# Binder design against a Clostridiaceae PTS EIIA type-1 domain-containing protein

Target sequence: MAQKVDLYMPVRGELLPLNEVNNYLAEDSVDGLGVGILPQEDLFYAPVSGEVVLVGENHNVVGIAVTPELTILLHCGIHCEGLEGRGFSSYVRVGDQVTLGDKLLYMDRDYVSNHGDPTTPLIISNRTGVRHVNIDYSVTDIFQKFMEIHLK

Starting binder: MILNVKESNLKTRELRQLYYKVIIKGFELYSEKGDDEEVREKIKSAFDKAAEIVNSNDATPEKLKELIEELR

The two are predicted to dock like this:
């Protein structure tokens, strides 16, 4: 089945290759793995419709299952484990069905910038069903399409 | 890396949550200590194990929790 999943910016911000996120992922090609987002706002929205299958215990990670083989992971902030959830809130729970543009997460960027790094990886969970991924790194505006995931 | 996984084998909500926690913990550890070759190998090993048990339809909460602990 020739399918395509489009992802839309979950926050206004700048996109960078995932391997340029500070020490987040250095060894593999980032084509087909995701992007880094340098967010310019505190509130993040669903980049795609699907079912919420993960909410991190620190409220800074959400996973949205788009198909049985494809989950999009939004990881707000790196080096933030020691904050133990301070500076983060989630608007969703595991089992929720979300629509593109629904509220997902709040990250207090001012607080996080003083104690960690607000850089936000957006990760594609699985290459098995993926033929290829196209990414437009020039997109900055919220709700604009920035990624096309072409399924096998 | 291990992003070549048959995720439909994760048949319960608990297994899916635990699998994704392995992945996120690996990335977190990499961001903190990933310039250490031994840490990178530990992460790769955990990811390879996670992929193997999921792809062989052999995942249990206990096995995935063990991998999460390996990544502390």

Every structure and effect described here comes from a computed prediction of the interface, not from measurement.

## The binder against the target's strands

R13L+Y20Q was predicted to weaken binding greatly relative to the starting design, the first incumbent. Both positions lay in binder helix 1. R13 had formed a salt bridge with target E51 and touched V94, while Y20 had rested on target V53, L54, T71 and L73 and hydrogen-bonded to T71. The variant could not be placed reliably. Losing the charge pair, the aromatic cover or both may have been responsible.

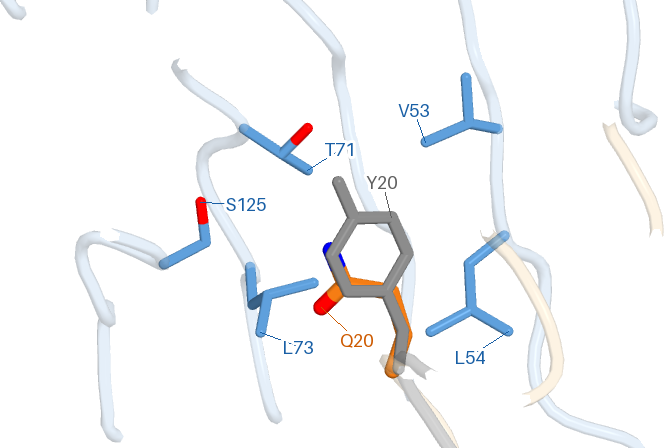
Y20Q laid onto the earlier pose near target V53, L54, T71 and L73, with the old side chain gray, the new one orange and target residues blue. Only one of the repeated predictions is pictured each time, with dashes for its possible hydrogen bonds; the text goes by what most predictions agree on, which may be fewer bonds.

With I23F, predicted binding was reduced. Binder I23, also in helix 1, had only grazed target L73, and the phenylalanine variant had no dependable docked position. The ring may have been too bulky there, though no contacts were available to show it.

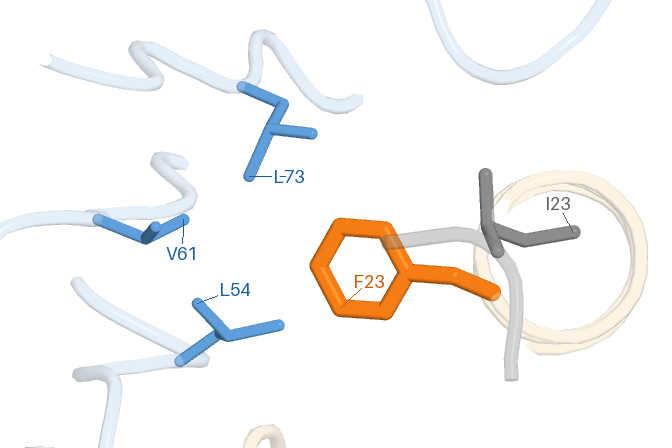
I23F beside target L54, V61 and L73.

V5P+K21F brought a predicted loss. In the binder's N-terminal loop, V5 had made a backbone hydrogen bond to target T128, whereas K21 in helix 1 had no lasting contact. The variant's placement was uncertain. Proline lacks an amide hydrogen and restricts the backbone, so it may have disturbed the loop, but its effect was not separated from that of K21F.

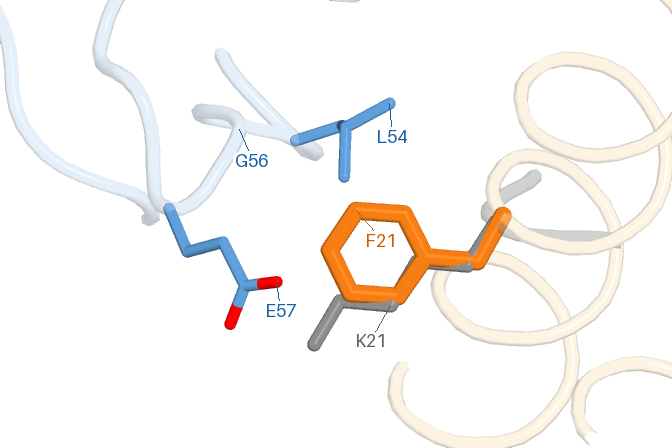
K21F laid onto the earlier pose near target L54, G56 and E57.

K6H+Q17L was predicted to be harmful. Binder K6 had only brushed target E69 and T128, and Q17 had lain just as lightly against target V53, L54 and V94. No trustworthy complex emerged, and such marginal contacts did not explain the loss.

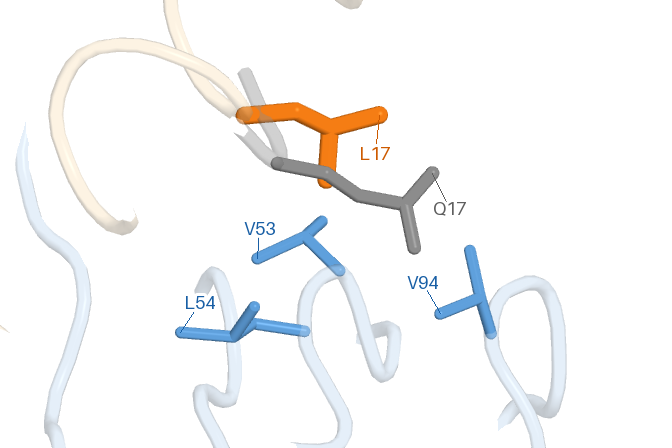
Q17L near target V53, L54 and V94.

## The target's Y24 and H79 loops

F27Q was predicted to strengthen binding greatly and became the incumbent. In helix 1, F27 had packed against target Y24 and I123. Glutamine kept Y24, exchanged I123 for L25 and hydrogen-bonded to the L25 backbone. Further along, binder S31 gained packing with target N23 and H79, and E32 with H79. A target loop can expose backbone groups that an amide satisfies and a phenyl ring cannot, which probably helped seat this part of the helix.

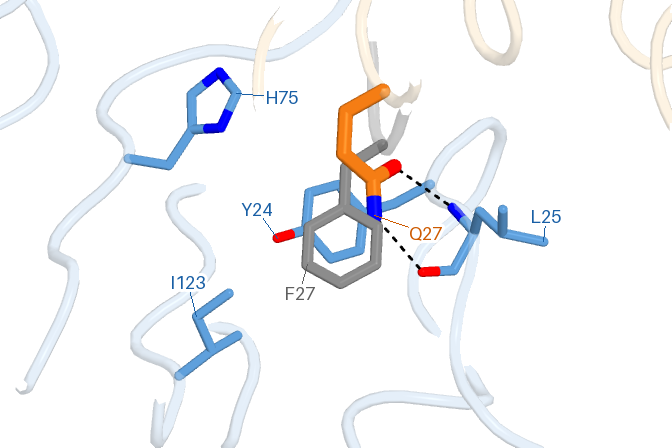
F27Q among target Y24, L25, H75 and I123.

E32L left predicted binding essentially unchanged and was not kept. Binder E32 had touched target H79 while lying near the like-charged E81. Leucine preserved the H79 contact and removed the charge, which suggested that this repulsion cost little.

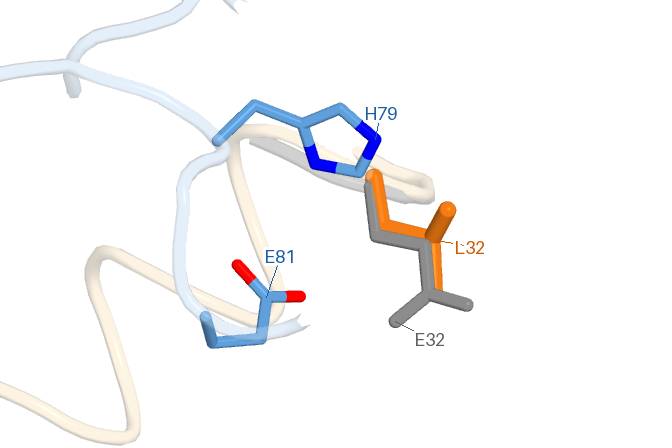
E32L beside target H79 and E81.

## The N-terminal loop and the target's E51 strand

E7D was predicted to weaken binding. Binder E7 had made a backbone hydrogen bond to target E69 and further hydrogen bonds to S125 and N126. Aspartate instead lay against target P68 and E69 and bonded to T71. Binder S8 lost its hydrogen bonds to E69, although K6 gained contact with target T128 and K44 with L25. The charge was the same, so glutamate's extra reach probably mattered for holding the loop in place.

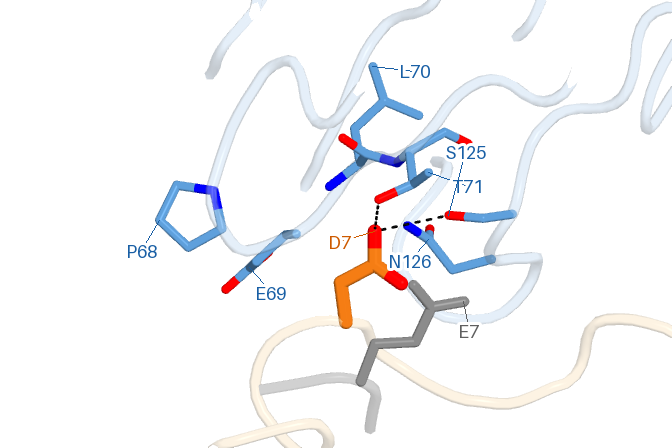
E7D among target P68, E69, T71, S125 and N126.

M1N+R16G produced a large predicted loss. Binder M1 had rested on target L25 and E27, and R16 in helix 1 had paired with target E51 and packed against V53. The variant did not dock convincingly. Glycine removes a side chain and tends to destabilize helices, making it a plausible cause, but M1N could also have contributed.

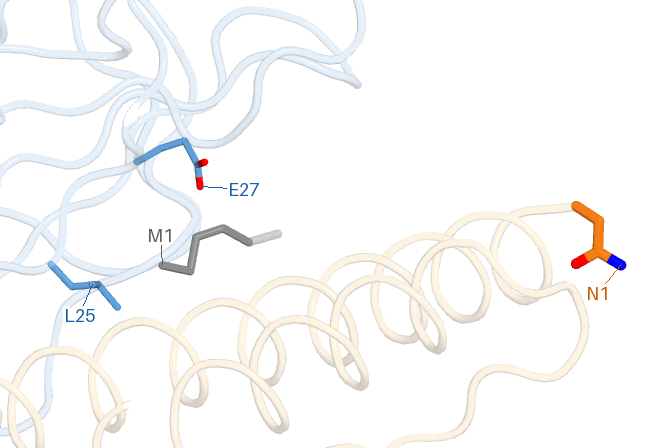
M1N laid onto the earlier pose near target L25 and E27.

Predicted binding was also sharply reduced by L3Y+R16Y. Binder L3 had shared a backbone hydrogen bond with target R127, and R16 had again been engaged with target E51 and V53. With no reliable structure for the variant, it was unclear whether either ring clashed or the missing positive charge mattered.

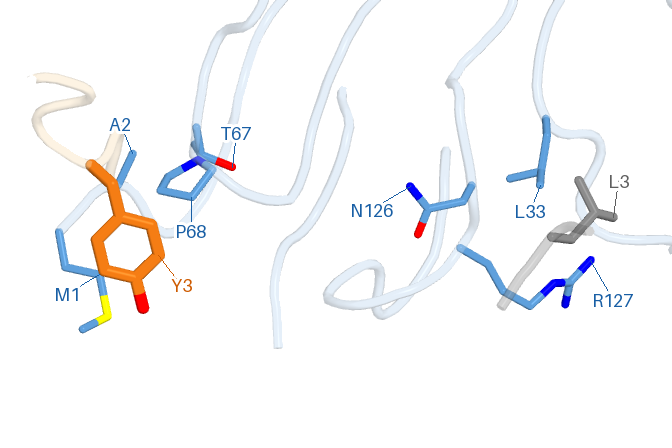
L3Y laid onto the earlier pose near target L33, P68, N126 and R127.

## The central hydrophobic patch and its surroundings

Y20F was predicted to be helpful and became the incumbent. Removing the hydroxyl from binder residue 20 ended its hydrogen bond to target T71. The ring stayed on target L54, T71 and L73, touching S125 in place of V53 in this prediction, and binder S8 gained a backbone hydrogen bond with target P68. This largely nonpolar patch apparently favored a plain hydrophobic group, perhaps because the hydrogen bond had not repaid the cost of burying a hydroxyl.

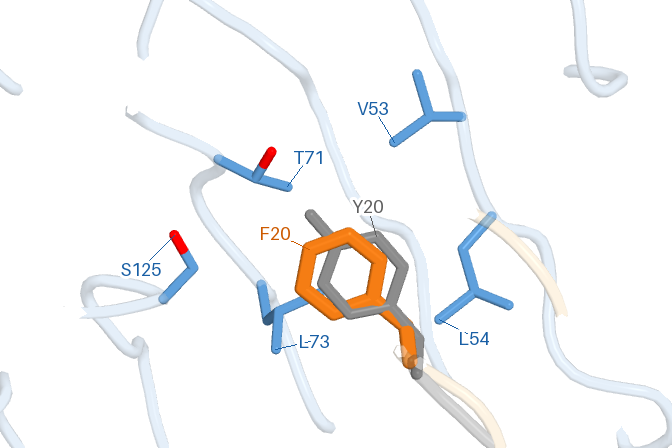
Y20F over target V53, L54, T71, L73 and S125.

Q27L led to a predicted loss. Leucine at binder position 27 still packed against target Y24 and L25 but could not hydrogen-bond to the L25 backbone. Binder S31 lost its packing with target H79, while M1 gained some with L25. Both leucine and phenylalanine had now fared worse than glutamine, which pointed to the amide's hydrogen bond as the useful feature.

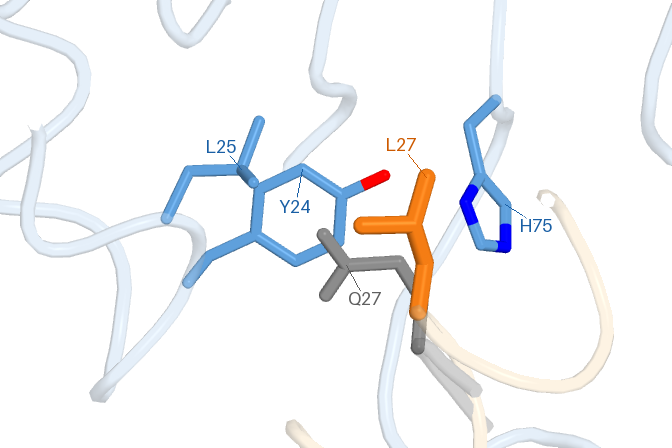
Q27L beside target Y24, L25 and H75.

M1L was predicted to be harmless, and the incumbent stayed. The binder's first residue went from packing against target E27 to merely skimming it, so that contact seemed to contribute little.

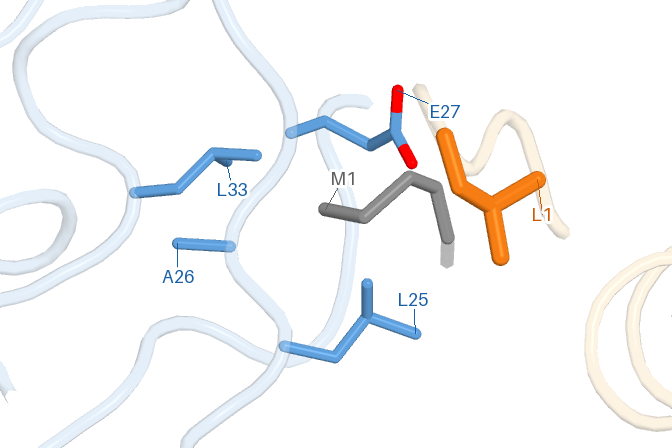
M1L near target L25, A26, E27 and L33.

With R16K+E32D, predicted binding was improved, and both edits were carried forward. Binder K16 kept the packing against target V53 but not arginine's salt bridge to E51. Binder D32 touched target H79 as glutamate had, and R13 gained contact with target G95. The salt bridge from position 16 thus appeared dispensable. The contacts did not clearly explain the gain, and neither edit was tested alone.

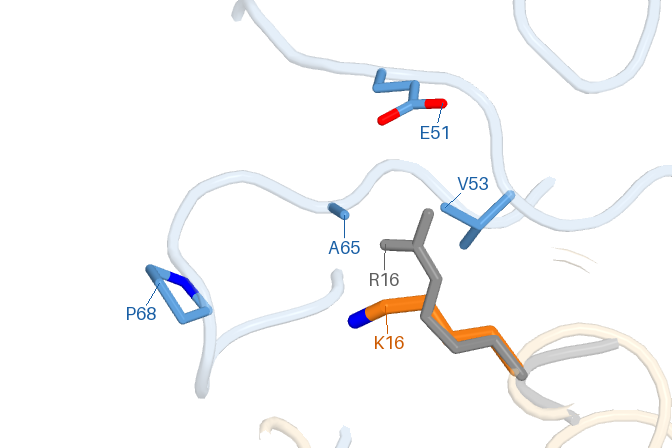
R16K near target E51, V53, A65 and P68.

F20L+D32E made no appreciable difference to predicted binding and was not kept. Binder L20 retained target L54, T71 and L73 but not the ring's contacts with V53 and S125. Binder E32 still touched target H79 and came close to the like-charged E81. Elsewhere, binder S8 packed against target E69, K16 and Y19 hydrogen-bonded to the target backbone at P68 and S125 respectively, and R13 left G95. The new contacts may have offset the lost ones.

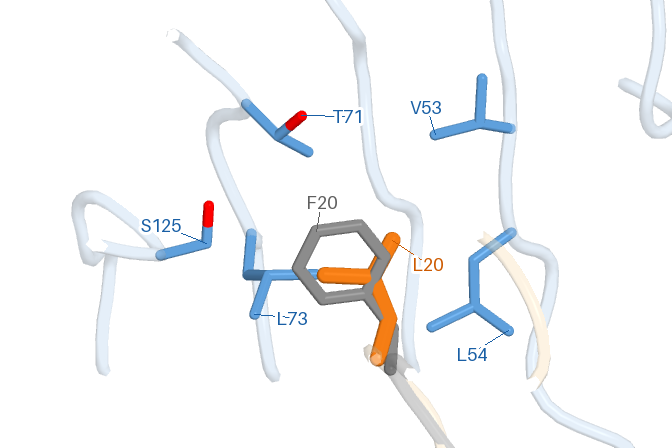
F20L over target V53, L54, T71, L73 and S125.

## The N-terminal loop along the target's R127 loop

After I2Y, predicted binding was about the same, and the edit was dropped. Binder I2 had grazed target E27 and N126, and tyrosine only grazed L25. Binder D32 also lost its contact with target H79. Neither position seemed to bear much of the interface.

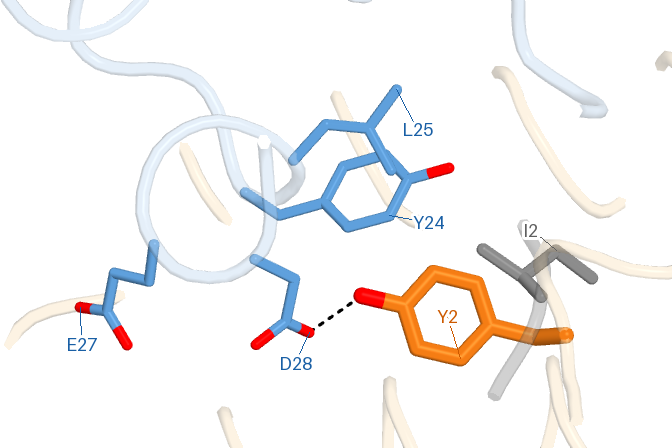
I2Y near target Y24, L25, E27 and D28.

L3R was likewise predicted to be harmless and was not adopted. Arginine lost binder L3's packing against target E27 but kept the backbone hydrogen bond with R127. Binder I2 gained contact with target R127, and V5 a backbone hydrogen bond to N126. Tolerance of such a different side chain suggested that position 3 worked mainly through its main chain.

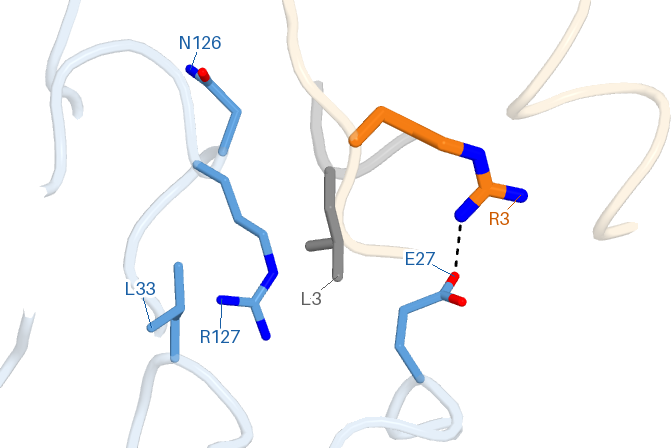
L3R among target E27, L33, N126 and R127.

K6R gave neither a predicted gain nor a loss, leaving the incumbent in place. Like lysine, arginine at binder position 6 made only glancing contact with target E69 and T128, while binder I2 picked up packing with target E27. The swap preserved the charge at a peripheral site, which probably accounted for the lack of effect.

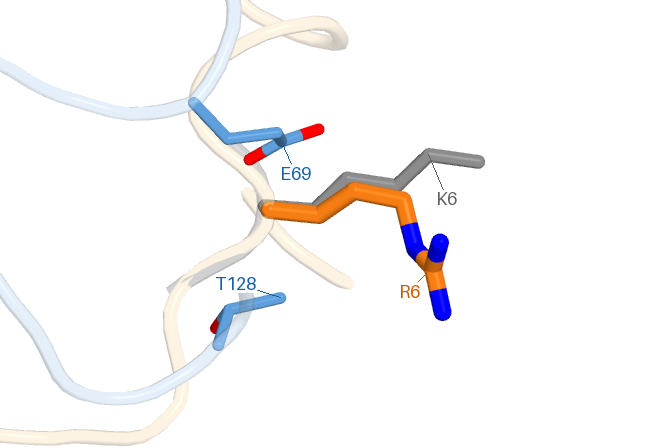
K6R beside target E69 and T128.

## The target's strands and flanking loops

V5S+S31Q was predicted to weaken binding severely and was discarded. Binder V5 had packed against target N126 and made a backbone hydrogen bond to T128, whereas serine held no stable contact. Binder Q31 kept S31's hydrogen bond to the target N23 backbone, added one to the H79 backbone and packed against N23, I78 and H79.

The binder also shifted. Its R13 and Q17 engaged target V53 and its Y19 met S125, but L3 lost its bond to target R127 and E7 its hold on E69. The added helix contacts apparently did not make up for the loosened loop. Either the loss of valine or the longer side chain at position 31 could have caused the move.

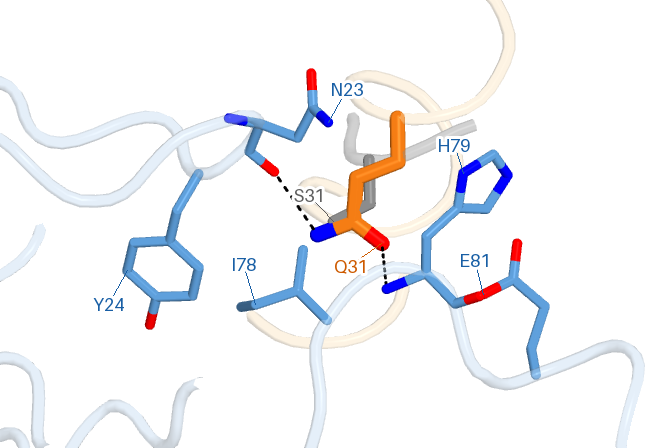
S31Q among target N23, Y24, I78, H79 and E81.

K6R+F20L left predicted binding unchanged and was not kept. This time binder R6 formed a salt bridge with target E69, and L20 covered target V53, L54, T71 and L73 without reaching S125. Binder S8 gained packing with target P68 and E69, and K21 with L54, while R13 lost G95. Since K6R alone had been neutral, leucine appeared to be an adequate substitute for phenylalanine.

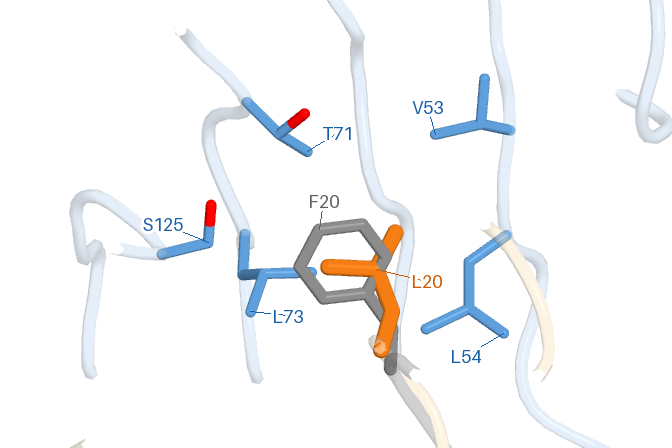
F20L against target V53, L54, T71, L73 and S125.

## The interface as a whole

The best design carried R16K+Y20F+F27Q+E32D. Its interface was modelled with confidence, and its predicted binding was greatly improved over the start.

Final binder: MILNVKESNLKTRELKQLYFKVIIKGQELYSDKGDDEEVREKIKSAFDKAAEIVNSNDATPEKLKELIEELR

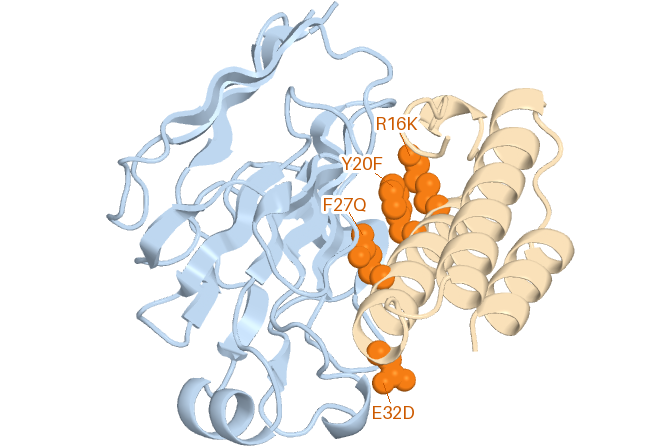
The whole final complex, with the target pale blue, the binder pale orange and the side chains that differ from the start as orange spheres.

The predictions favored a nonpolar side chain over the target's V53, L54, T71 and L73 patch. At binder position 20, phenylalanine did better than tyrosine, and leucine appeared comparable to phenylalanine. Binder I24 extended this packing to target V61 and H75. At the target's Y24 and L25 loop, they favored glutamine at binder position 27, able both to pack and to hydrogen-bond to the backbone.

The binder's N-terminal loop appeared to be another anchor, with L3 and V5 bonding through their backbones to target R127 and T128, and E7 and S8 holding the target's P68 and E69 loop. Position 7 favored the length of glutamate, which reached target S125 and N126. Near target E51 and V53, the best design kept positive side chains at binder positions 13 and 16, though their separate worth was not established. Positions 1, 2, 3, 6 and 32 each accepted a substitution with little predicted effect.

The predictions argued against aspartate at binder position 7, phenylalanine at 23, and leucine or phenylalanine at 27. Replacing V5 or R13, putting glycine or tyrosine at 16, and putting glutamine at 20 or 31 all accompanied predicted losses, as did K6H+Q17L. Those edits came only in pairs, so they remained cautions rather than rules.